Designing an antibody against a DUF4325 domain protein

The target is a DUF4325 domain-containing protein from Eubacteriales.

Target sequence: MHDVKVYLEFDKMITSLAGNRLGREVYKKQIADKMTDKGVLAILPEYIEDIASSFYEGIFAELKEKYGTERAHELLSIYTNNEYINNKMNDIRETYGV

Starting antibody Fv, numbered sequentially along each chain: VH: EVQLQESGPSLVKPSQTLSLTCSVTGDSSKKKEVSWIRKFPGNKLEYMGYILYSGSTNYHPSLKSRISITRDTSKNQYYLQLNSVTTEDTATYYCARHRGEYWGQGTSVTVSS VL: DIVLTQSPATLSVTPGDSVSLSCRASQSVIDDLHWYQQKSHESPRLLIKYADQLLSGIPSRFSGSGSGTDFTLSINSVETEDFGMYFCQQDLKWPSTFGGGTKLEIK

Modelled complex:
């Protein structure tokens, strides 16, 4: 169970998350300093309508490098009510077996 | 380490079905995707499609009517079937994993009468 | 489909030269652009992912740059083992597509 919630913020007018560099920056600037052994629940703003695999891979990249893929996904979870985004994140995880 | 190996016939006649097998070995034989890519004479690469561990597939639109990618998870094998081949399907066929981080050695297929 | 145009088609150089290979996309791929090397009789090898992220084990003389539609692979001081084909690939929009390749050959 994650013990920290982080409400992610993005530049004005962003409704689609894409870009590996953006994902890495979001982790570094908004999540990294709040990470604990029990992990972080990162909450997407409701105005986000889509997520690309490049962004998803970017936001997990530092955790994967430090702890491996399985532990990275234990430490960070991304929350949204948007079922389309949830399905895309599931497909991305299947590529890596998580 | 992940190792991928393609196998199948090197010569197929026009109008027949091309069937290839990708055998995956190594510690990373877990629930991961497998892709098929081919390289035509003249060095043109085409991403033919992929299969997820769930069995979900996605195919290149130009191939969708005649391609099938399947798998047998108990054997850790992945299969490409391409129906109604023509000489235009002459290529080296590769399987790959991790979005191109691991590739098989490739198998050359000639379609000729 | 997103078309990737690589130039030049062939680049003839002497070992020790520094070179740049171009990949231009027909529409923005953001940073979802990847570079492969393929030497004679070998499988493609991923060199760079997401425009500028060098894979582990790839020599530091390789680097990538660009975003959007214009991308560059640079080789600083070409070595004899670098001769072969170089391909770019976009994976932002399905179907994933490859460029036509640049042949790097000895002068």
């Amino acid at each position: 169970m994650h013990d920290v919630k982080v409400y992610l913020e993005f530049d004005k007018m962003i409704t689609s998350l894409a870009g590996n560099r953006l994902g890495r920056e979001v982790y570094k600037k908004q999540i990294a300093d709040k990470m604990t052994d029990k992990g972080v629940l990162a909450i997407l703003p409701e105005y986000i309508e889509d997520i690309a695999s490049s962004f998803y891979e970017g936001i997990f990249a530092e955790l994967k490098e430090k702890y491996g893929t399985e532990r990275a996904h234990e430490l960070l979870s991304i929350y949204t009510n948007n079922e389309y985004i949830n399905n895309k994140m599931n497909d991305i995880r299947e590529t890596y077996g998580v | 380490e992940v190792q991928l190996q393609e196998s199948g016939p090197s010569l197929v006649k026009p109008s027949q079905t091309l069937s290839l097998t990708c055998s995956v070995t190594g510690d990373s034989s877990k629930k991961k995707e497998v892709s098929w890519i081919r390289k035509f004479p003249g060095n043109k690469l085409e991403y033919m499609g992929y299969i997820l561990y769930s069995g979900s597939t996605n195919y290149h639109p130009s191939l969708k009517s005649r391609i099938s990618i399947t798998r047998d998870t108990s054997k850790n094998q992945y299969y490409l079937q391409l129906n109604s081949v023509t000489t235009e399907d002459t290529a080296t066929y590769y399987c790959a994993r991790h979005r191109g981080e691991y590739w098989g050695q490739g198998t050359s297929v000639t379609v000729s009468s | 489909d997103i078309v990737l145009t690589q130039s030049p088609a062939t680049l003839s150089v002497t070992p020790g030269d520094s070179v740049s290979l171009s990949c231009r996309a027909s529409q923005s791929v953001i940073d979802d652009l990847h570079w492969y090397q393929q030497k004679s009789h070998e499988s493609p090898r991923l060199l760079i992912k997401y425009a500028d992220q060098l894979l582990s084990g790839i020599p530091s003389r390789f680097s990538g740059s660009g975003s959007g539609t214009d991308f560059t692979l640079s080789i600083n001081s070409v070595e004899t083992e670098d001769f072969g084909m170089y391909f770019c690939q976009q994976d932002l929009k399905w179907p994933s597509t490859f460029g036509g390749g640049t042949k790097l050959e000895i002068k």

Every structure and outcome here is computed, so statements about binding are predictions rather than measurements.

Step 1. It would seem that H:Y53F with L:Y50F leaves predicted affinity far lower. (H: and L: mark the antibody's heavy and light chains; target residues have no prefix.) In the template, the best design so far, H:Y53 only grazes E94, while L:Y50 in CDR-L2 rests against N20, S54 and E57 and hydrogen-bonds to E57. Both substitutions remove a hydroxyl, and the model can no longer place the antibody reliably. Losing the bond to E57 is a plausible cause, though the pair cannot be separated.

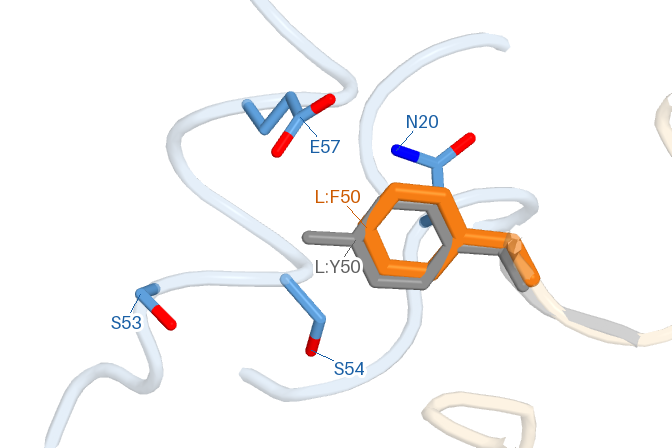
L:Y50F near N20, S53, S54 and E57, with the old side chain gray, the new one orange and target residues blue. Throughout, dashed lines are the polar contacts of just the one model drawn; the text counts only contacts that most of the models share.

Step 2. The variant carrying H:Y53L and L:D32Y shows a large loss in predicted affinity. L:D32 in CDR-L1 makes only marginal contact with S54, as H:Y53 does with E94, yet no dependable binding mode emerges. Tyrosine may be too bulky at L:32, or the ring at H:53 may help shape CDR-H2.

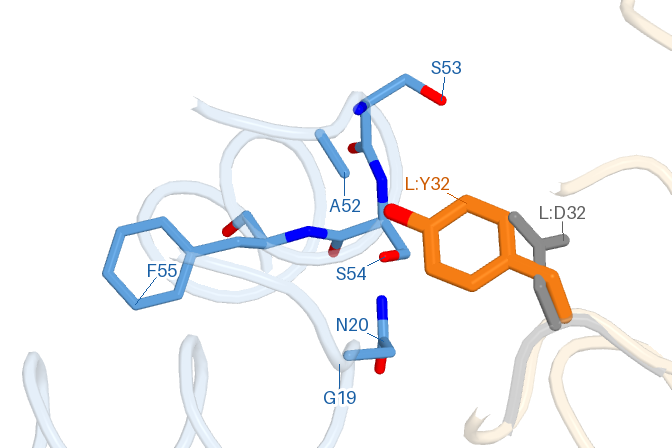
L:D32Y overlaid on the template's pose, near N20, A52, S53 and S54.

Step 3. The form with H:K32G and L:L92A is predicted to grip the target about as tightly as the template. Glycine gives up the contact between H:K32 and Y96, and neither residue at L:92 engages the target consistently. Meanwhile, H:L52 takes over from H:E33 in touching T95. The Y96 contact looks dispensable here, but with nothing gained, the template stays.

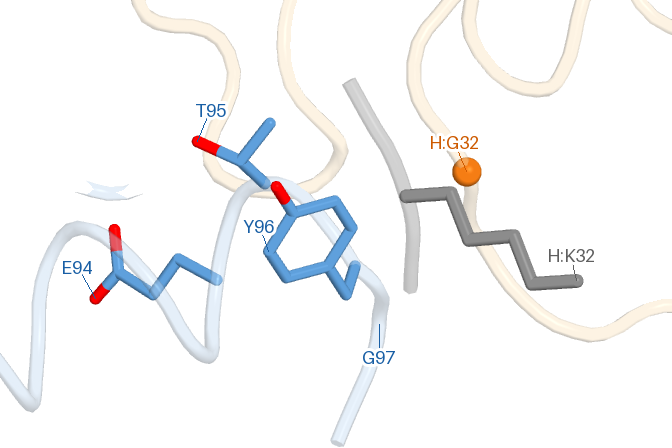
H:K32G beside E94, T95, Y96 and G97.

Step 4. H:R99K appears to leave predicted affinity about where it was. The arginine in CDR-H3 hydrogen-bonds to S53, forms a salt bridge with E57 and leans on T95. Lysine keeps the polar interactions and loses the T95 contact, suggesting that positive charge matters more here than arginine's broad tip. The template is unchanged.

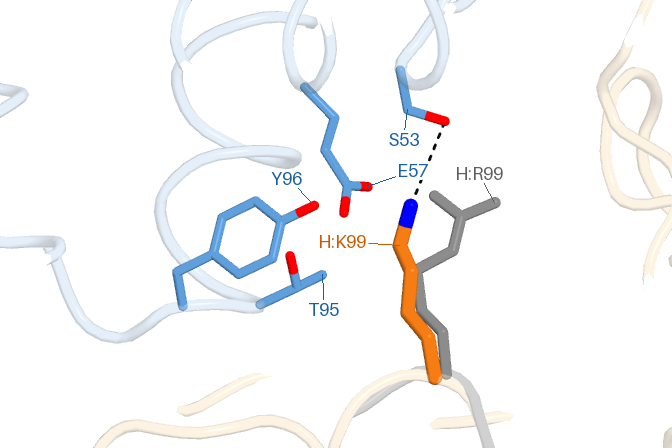
H:R99K among S53, E57, T95 and Y96.

Step 5. Combining H:K32M with L:D31G brings a steep drop in predicted affinity, and the complex becomes uncertain. L:D31 normally lies against G19 and N20 and hydrogen-bonds to the backbone of N20 and R21. Aspartate suits exposed backbone NH groups, and glycine has no side chain to offer them. Since step 3 tolerated losing H:K32's contact with Y96, L:D31G is the likelier culprit, although methionine is not tested alone.

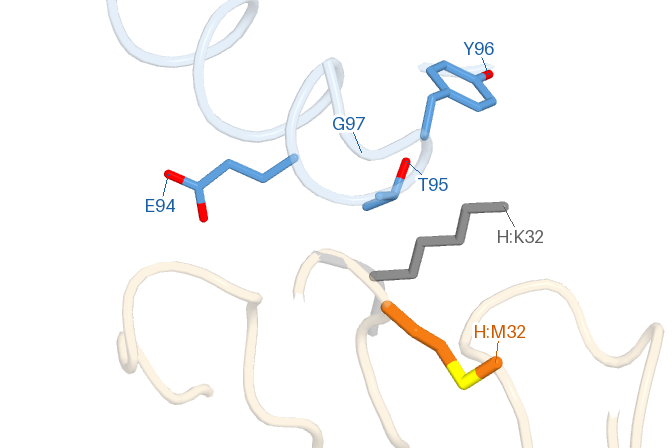
H:K32M beside E94, T95, Y96 and G97.

Step 6. The H:L52H form is expected to hold the target far less tightly. Leucine in CDR-H2 sits against E94, on a target helix, and with histidine the model finds no convincing arrangement. This substitution is made alone, so the position clearly matters. A flat, polar ring may fit poorly where a branched aliphatic side chain nestles.

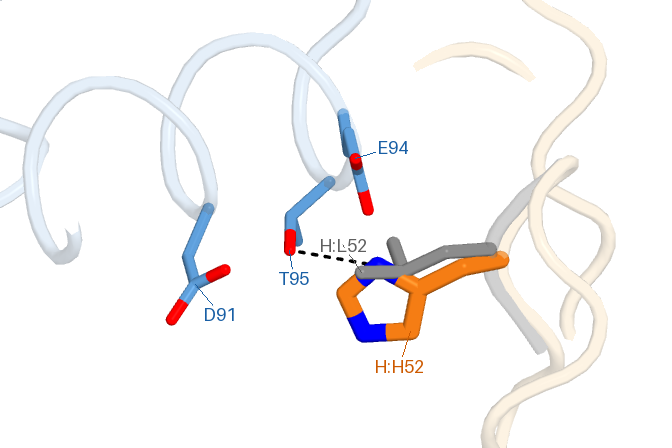
H:L52H next to D91, E94 and T95.

Step 7. Together, H:Y53Q and L:D32E seem to leave predicted affinity much lower. The original residues merely brush E94 and S54, respectively, so their contacts do not explain why the variant lacks a reliable pose. Even a swap that preserves charge, like aspartate to glutamate, changes reach and could disturb a loop, but either substitution may be responsible.

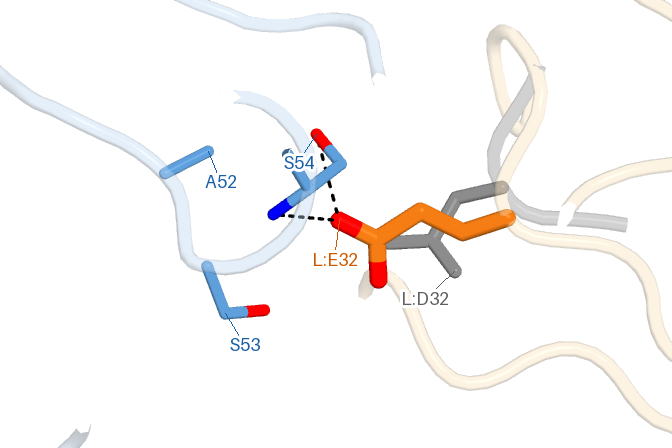
L:D32E near A52, S53 and S54.

Step 8. For H:R99K with L:Y50R, the prediction is a large affinity loss. No trustworthy pose remains. H:R99K was neutral alone, which points to L:Y50R. Arginine might look like a good partner for E57, but it probably cannot reproduce the way the tyrosine ring covers N20 and S54 while bonding to that glutamate.

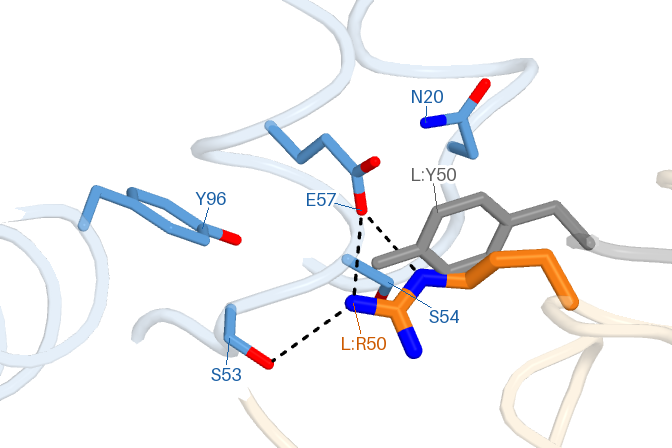
L:Y50R among N20, S53, S54, E57 and Y96.

Step 9. The antibody bearing H:S54W and L:Y50V has a far weaker predicted grip, with no well-defined placement. H:S54 hydrogen-bonds to E94 through both backbone and side chain, and tryptophan replaces its small hydroxyl-bearing group with a bulky ring. Valine at L:50 is short and cannot hydrogen-bond to E57. Either change could account for the loss.

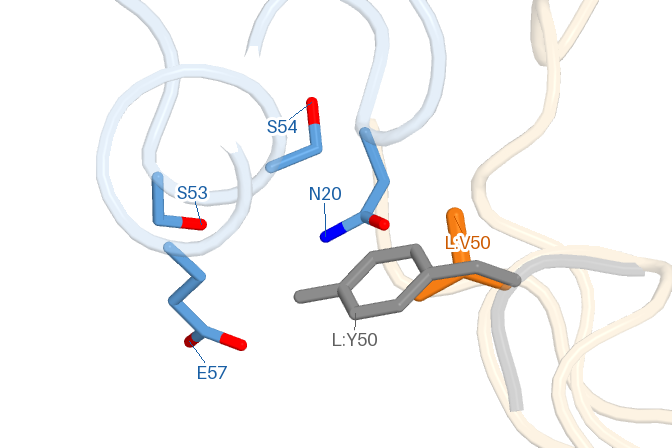
L:Y50V superimposed on the template's pose, near N20, S53, S54 and E57.

Step 10. It looks as though H:E33R with L:D32E leaves predicted affinity far lower. H:E33 in CDR-H1 lies against T95, and arginine reverses its charge and adds length, while L:D32 has only its faint contact with S54. The model again fails to settle on a complex. L:D32E is shared with step 7, which makes it suspect without clearing H:E33R.

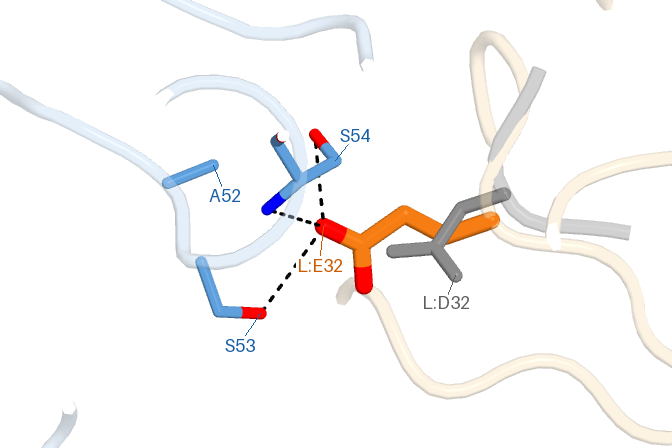
L:D32E alongside A52, S53 and S54.

Step 11. The variant with H:E33Q and H:R99K gives a gain in predicted affinity. H:Q33 keeps the contact with T95 and adds a backbone-to-backbone hydrogen bond to it, and H:L52 now touches T95 too. H:K99 only skims E57, without arginine's former bonds. Because H:R99K alone was neutral, the benefit probably comes from H:E33Q or the combination. Removing a negative charge may let the loop settle closer to an acidic surface that includes E94. Both substitutions enter the template.

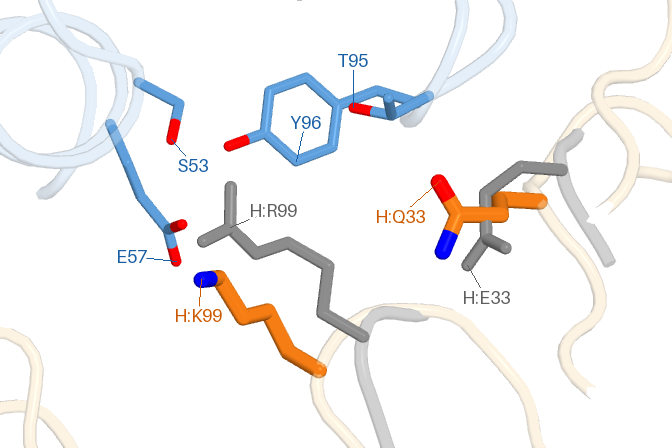
H:E33Q and H:R99K with S53, E57, T95 and Y96.

Step 12. The H:S54A, L:D31R form is modelled as gripping much less tightly than the new template, and its position is uncertain. Alanine removes the hydroxyl that bonds to E94. Arginine at L:31 is ill suited to the backbone of N20 and R21, and brings positive charge toward R21's own. Both are plausible liabilities.

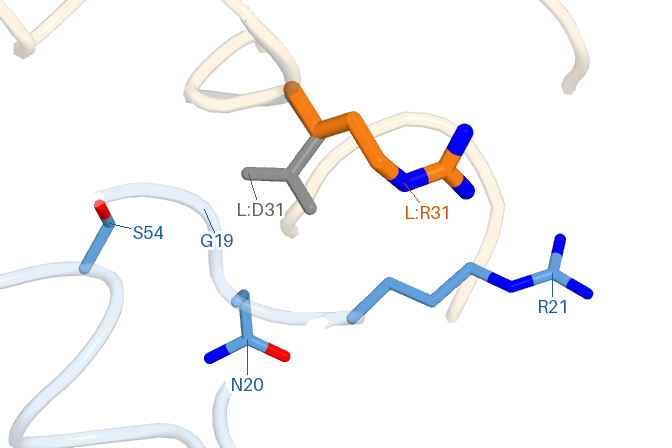
L:D31R laid over the template's pose, near G19, N20, R21 and S54.

Step 13. Pairing H:S54A with L:Y50E appears to leave predicted affinity far lower. Besides losing the serine's bond to E94, the variant trades L:Y50's ring and hydroxyl for a carboxylate that would likely repel E57. No credible pose survives, and the blame cannot be divided.

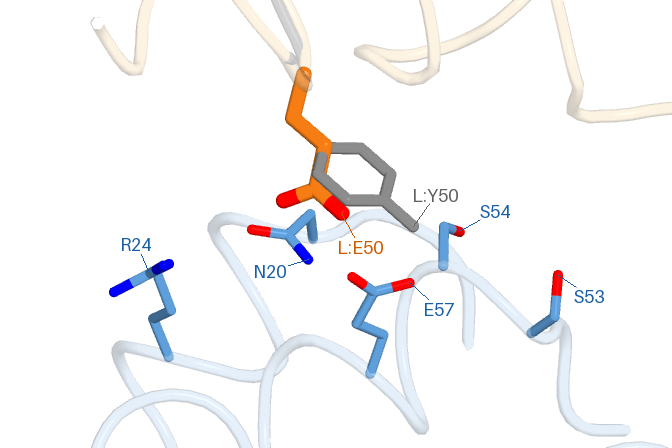
L:Y50E overlaid on the template's pose, near N20, R24, S53, S54 and E57.

Step 14. L:D91G results in a large predicted affinity loss. Neither aspartate nor glycine at this CDR-L3 position makes lasting contact with the target. Yet the antibody shifts, losing the backbone hydrogen bonds from H:Q33 to T95 and from H:S54 to E94. The effect looks indirect: L:D91 may help organize the loops that do the binding.

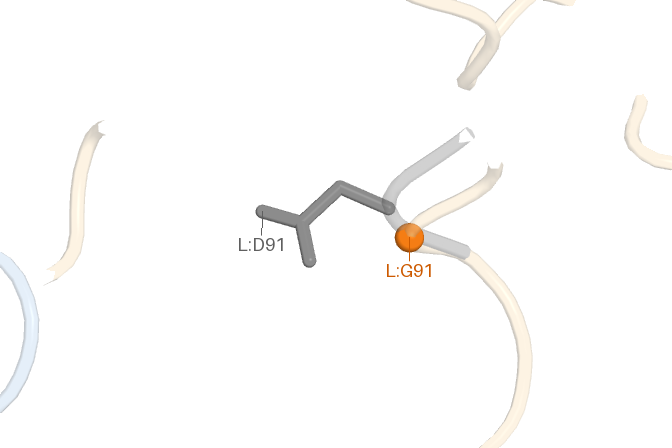
L:D91G, with no target residue close enough to be drawn.

Step 15. The L:Y50L form is predicted to grip far less tightly. Leucine still touches N20 and S54 but loses E57 entirely. Across the interface, H:K32 leaves Y96, H:Q33 loses its backbone bond to T95, and H:L52 moves from T95 to D91. This isolates L:50 and suggests that hydrophobic contact is not enough. Tyrosine's ring and hydroxyl together seem to anchor the pose, consistent with every other replacement tried there.

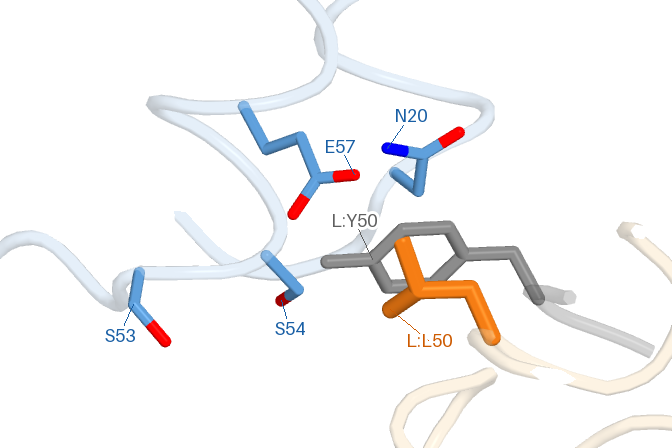
L:Y50L near N20, S53, S54 and E57.

Step 16. It would seem that H:S56K leaves predicted affinity higher. Serine at this CDR-H2 position has no persistent target contact, whereas lysine is long enough to lie against the target's D91 and form a salt bridge with it. H:L52 also trades T95 for D91, H:Y53 gains a backbone hydrogen bond to E94, and H:K99 bonds to S53. The new charge pair plausibly steadies the loop on this acidic helix. H:S56K joins the template.

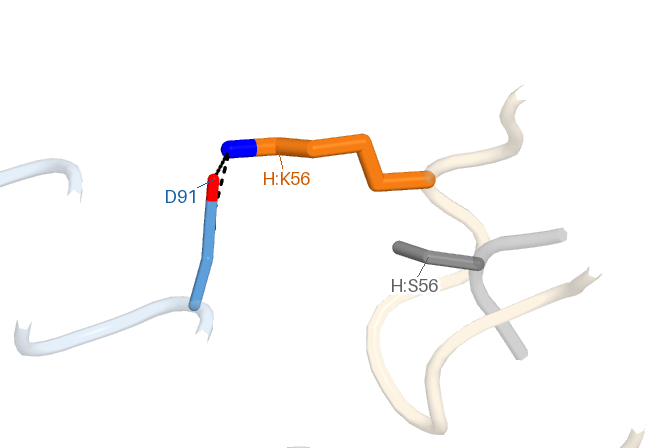
H:S56K beside the target's D91.

The best design carries H:E33Q, H:S56K and H:R99K. Its interface is modelled with confidence, and its predicted binding is far better than the starting antibody's.

Final sequence: VH: EVQLQESGPSLVKPSQTLSLTCSVTGDSSKKKQVSWIRKFPGNKLEYMGYILYSGKTNYHPSLKSRISITRDTSKNQYYLQLNSVTTEDTATYYCARHKGEYWGQGTSVTVSS VL: DIVLTQSPATLSVTPGDSVSLSCRASQSVIDDLHWYQQKSHESPRLLIKYADQLLSGIPSRFSGSGSGTDFTLSINSVETEDFGMYFCQQDLKWPSTFGGGTKLEIK

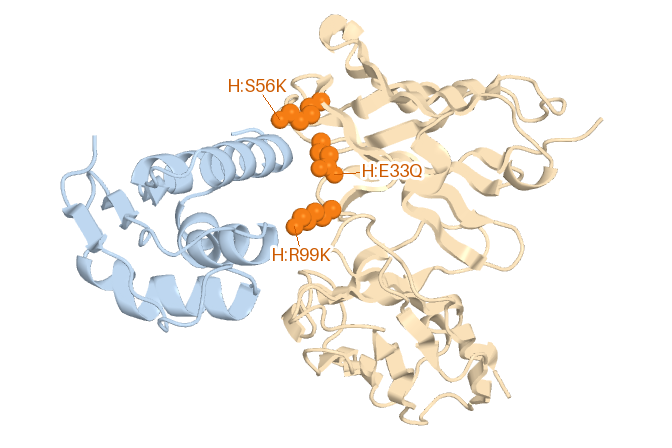
The final complex, with the target pale blue, the antibody pale orange and side chains changed from the start as orange spheres.

So what does this target want? Along D91, E94 and T95, the predictions favor a heavy chain that complements an acidic helix: lysine at H:56 for D91, leucine at H:52 for close packing, serine at H:54 for hydrogen bonds to E94, and neutral glutamine at H:33 against T95. Near S53 and E57, they favor a positive residue at H:99, with the framework's L:K49 also pairing with E57 in the final model.

On the light chain, the predictions most clearly favor tyrosine at L:50, spanning N20, S54 and E57. They also support keeping aspartate at L:31 for the backbone of N20 and R21, aspartate at L:52 for a salt bridge to R21, and glutamine at L:53 for hydrogen bonds to N20 and R24, though the last two are never varied.

The changes to avoid, by these predictions, are replacing L:Y50, putting histidine at H:52 and putting glycine at L:91, even though that position does not itself hold the target. Substitutions at H:Y53, H:S54, L:D31 and L:D32 also call for caution, on evidence that comes only from pairs. The modelled gains come from keeping that core intact while removing negative charge or adding positive charge opposite the acidic helix.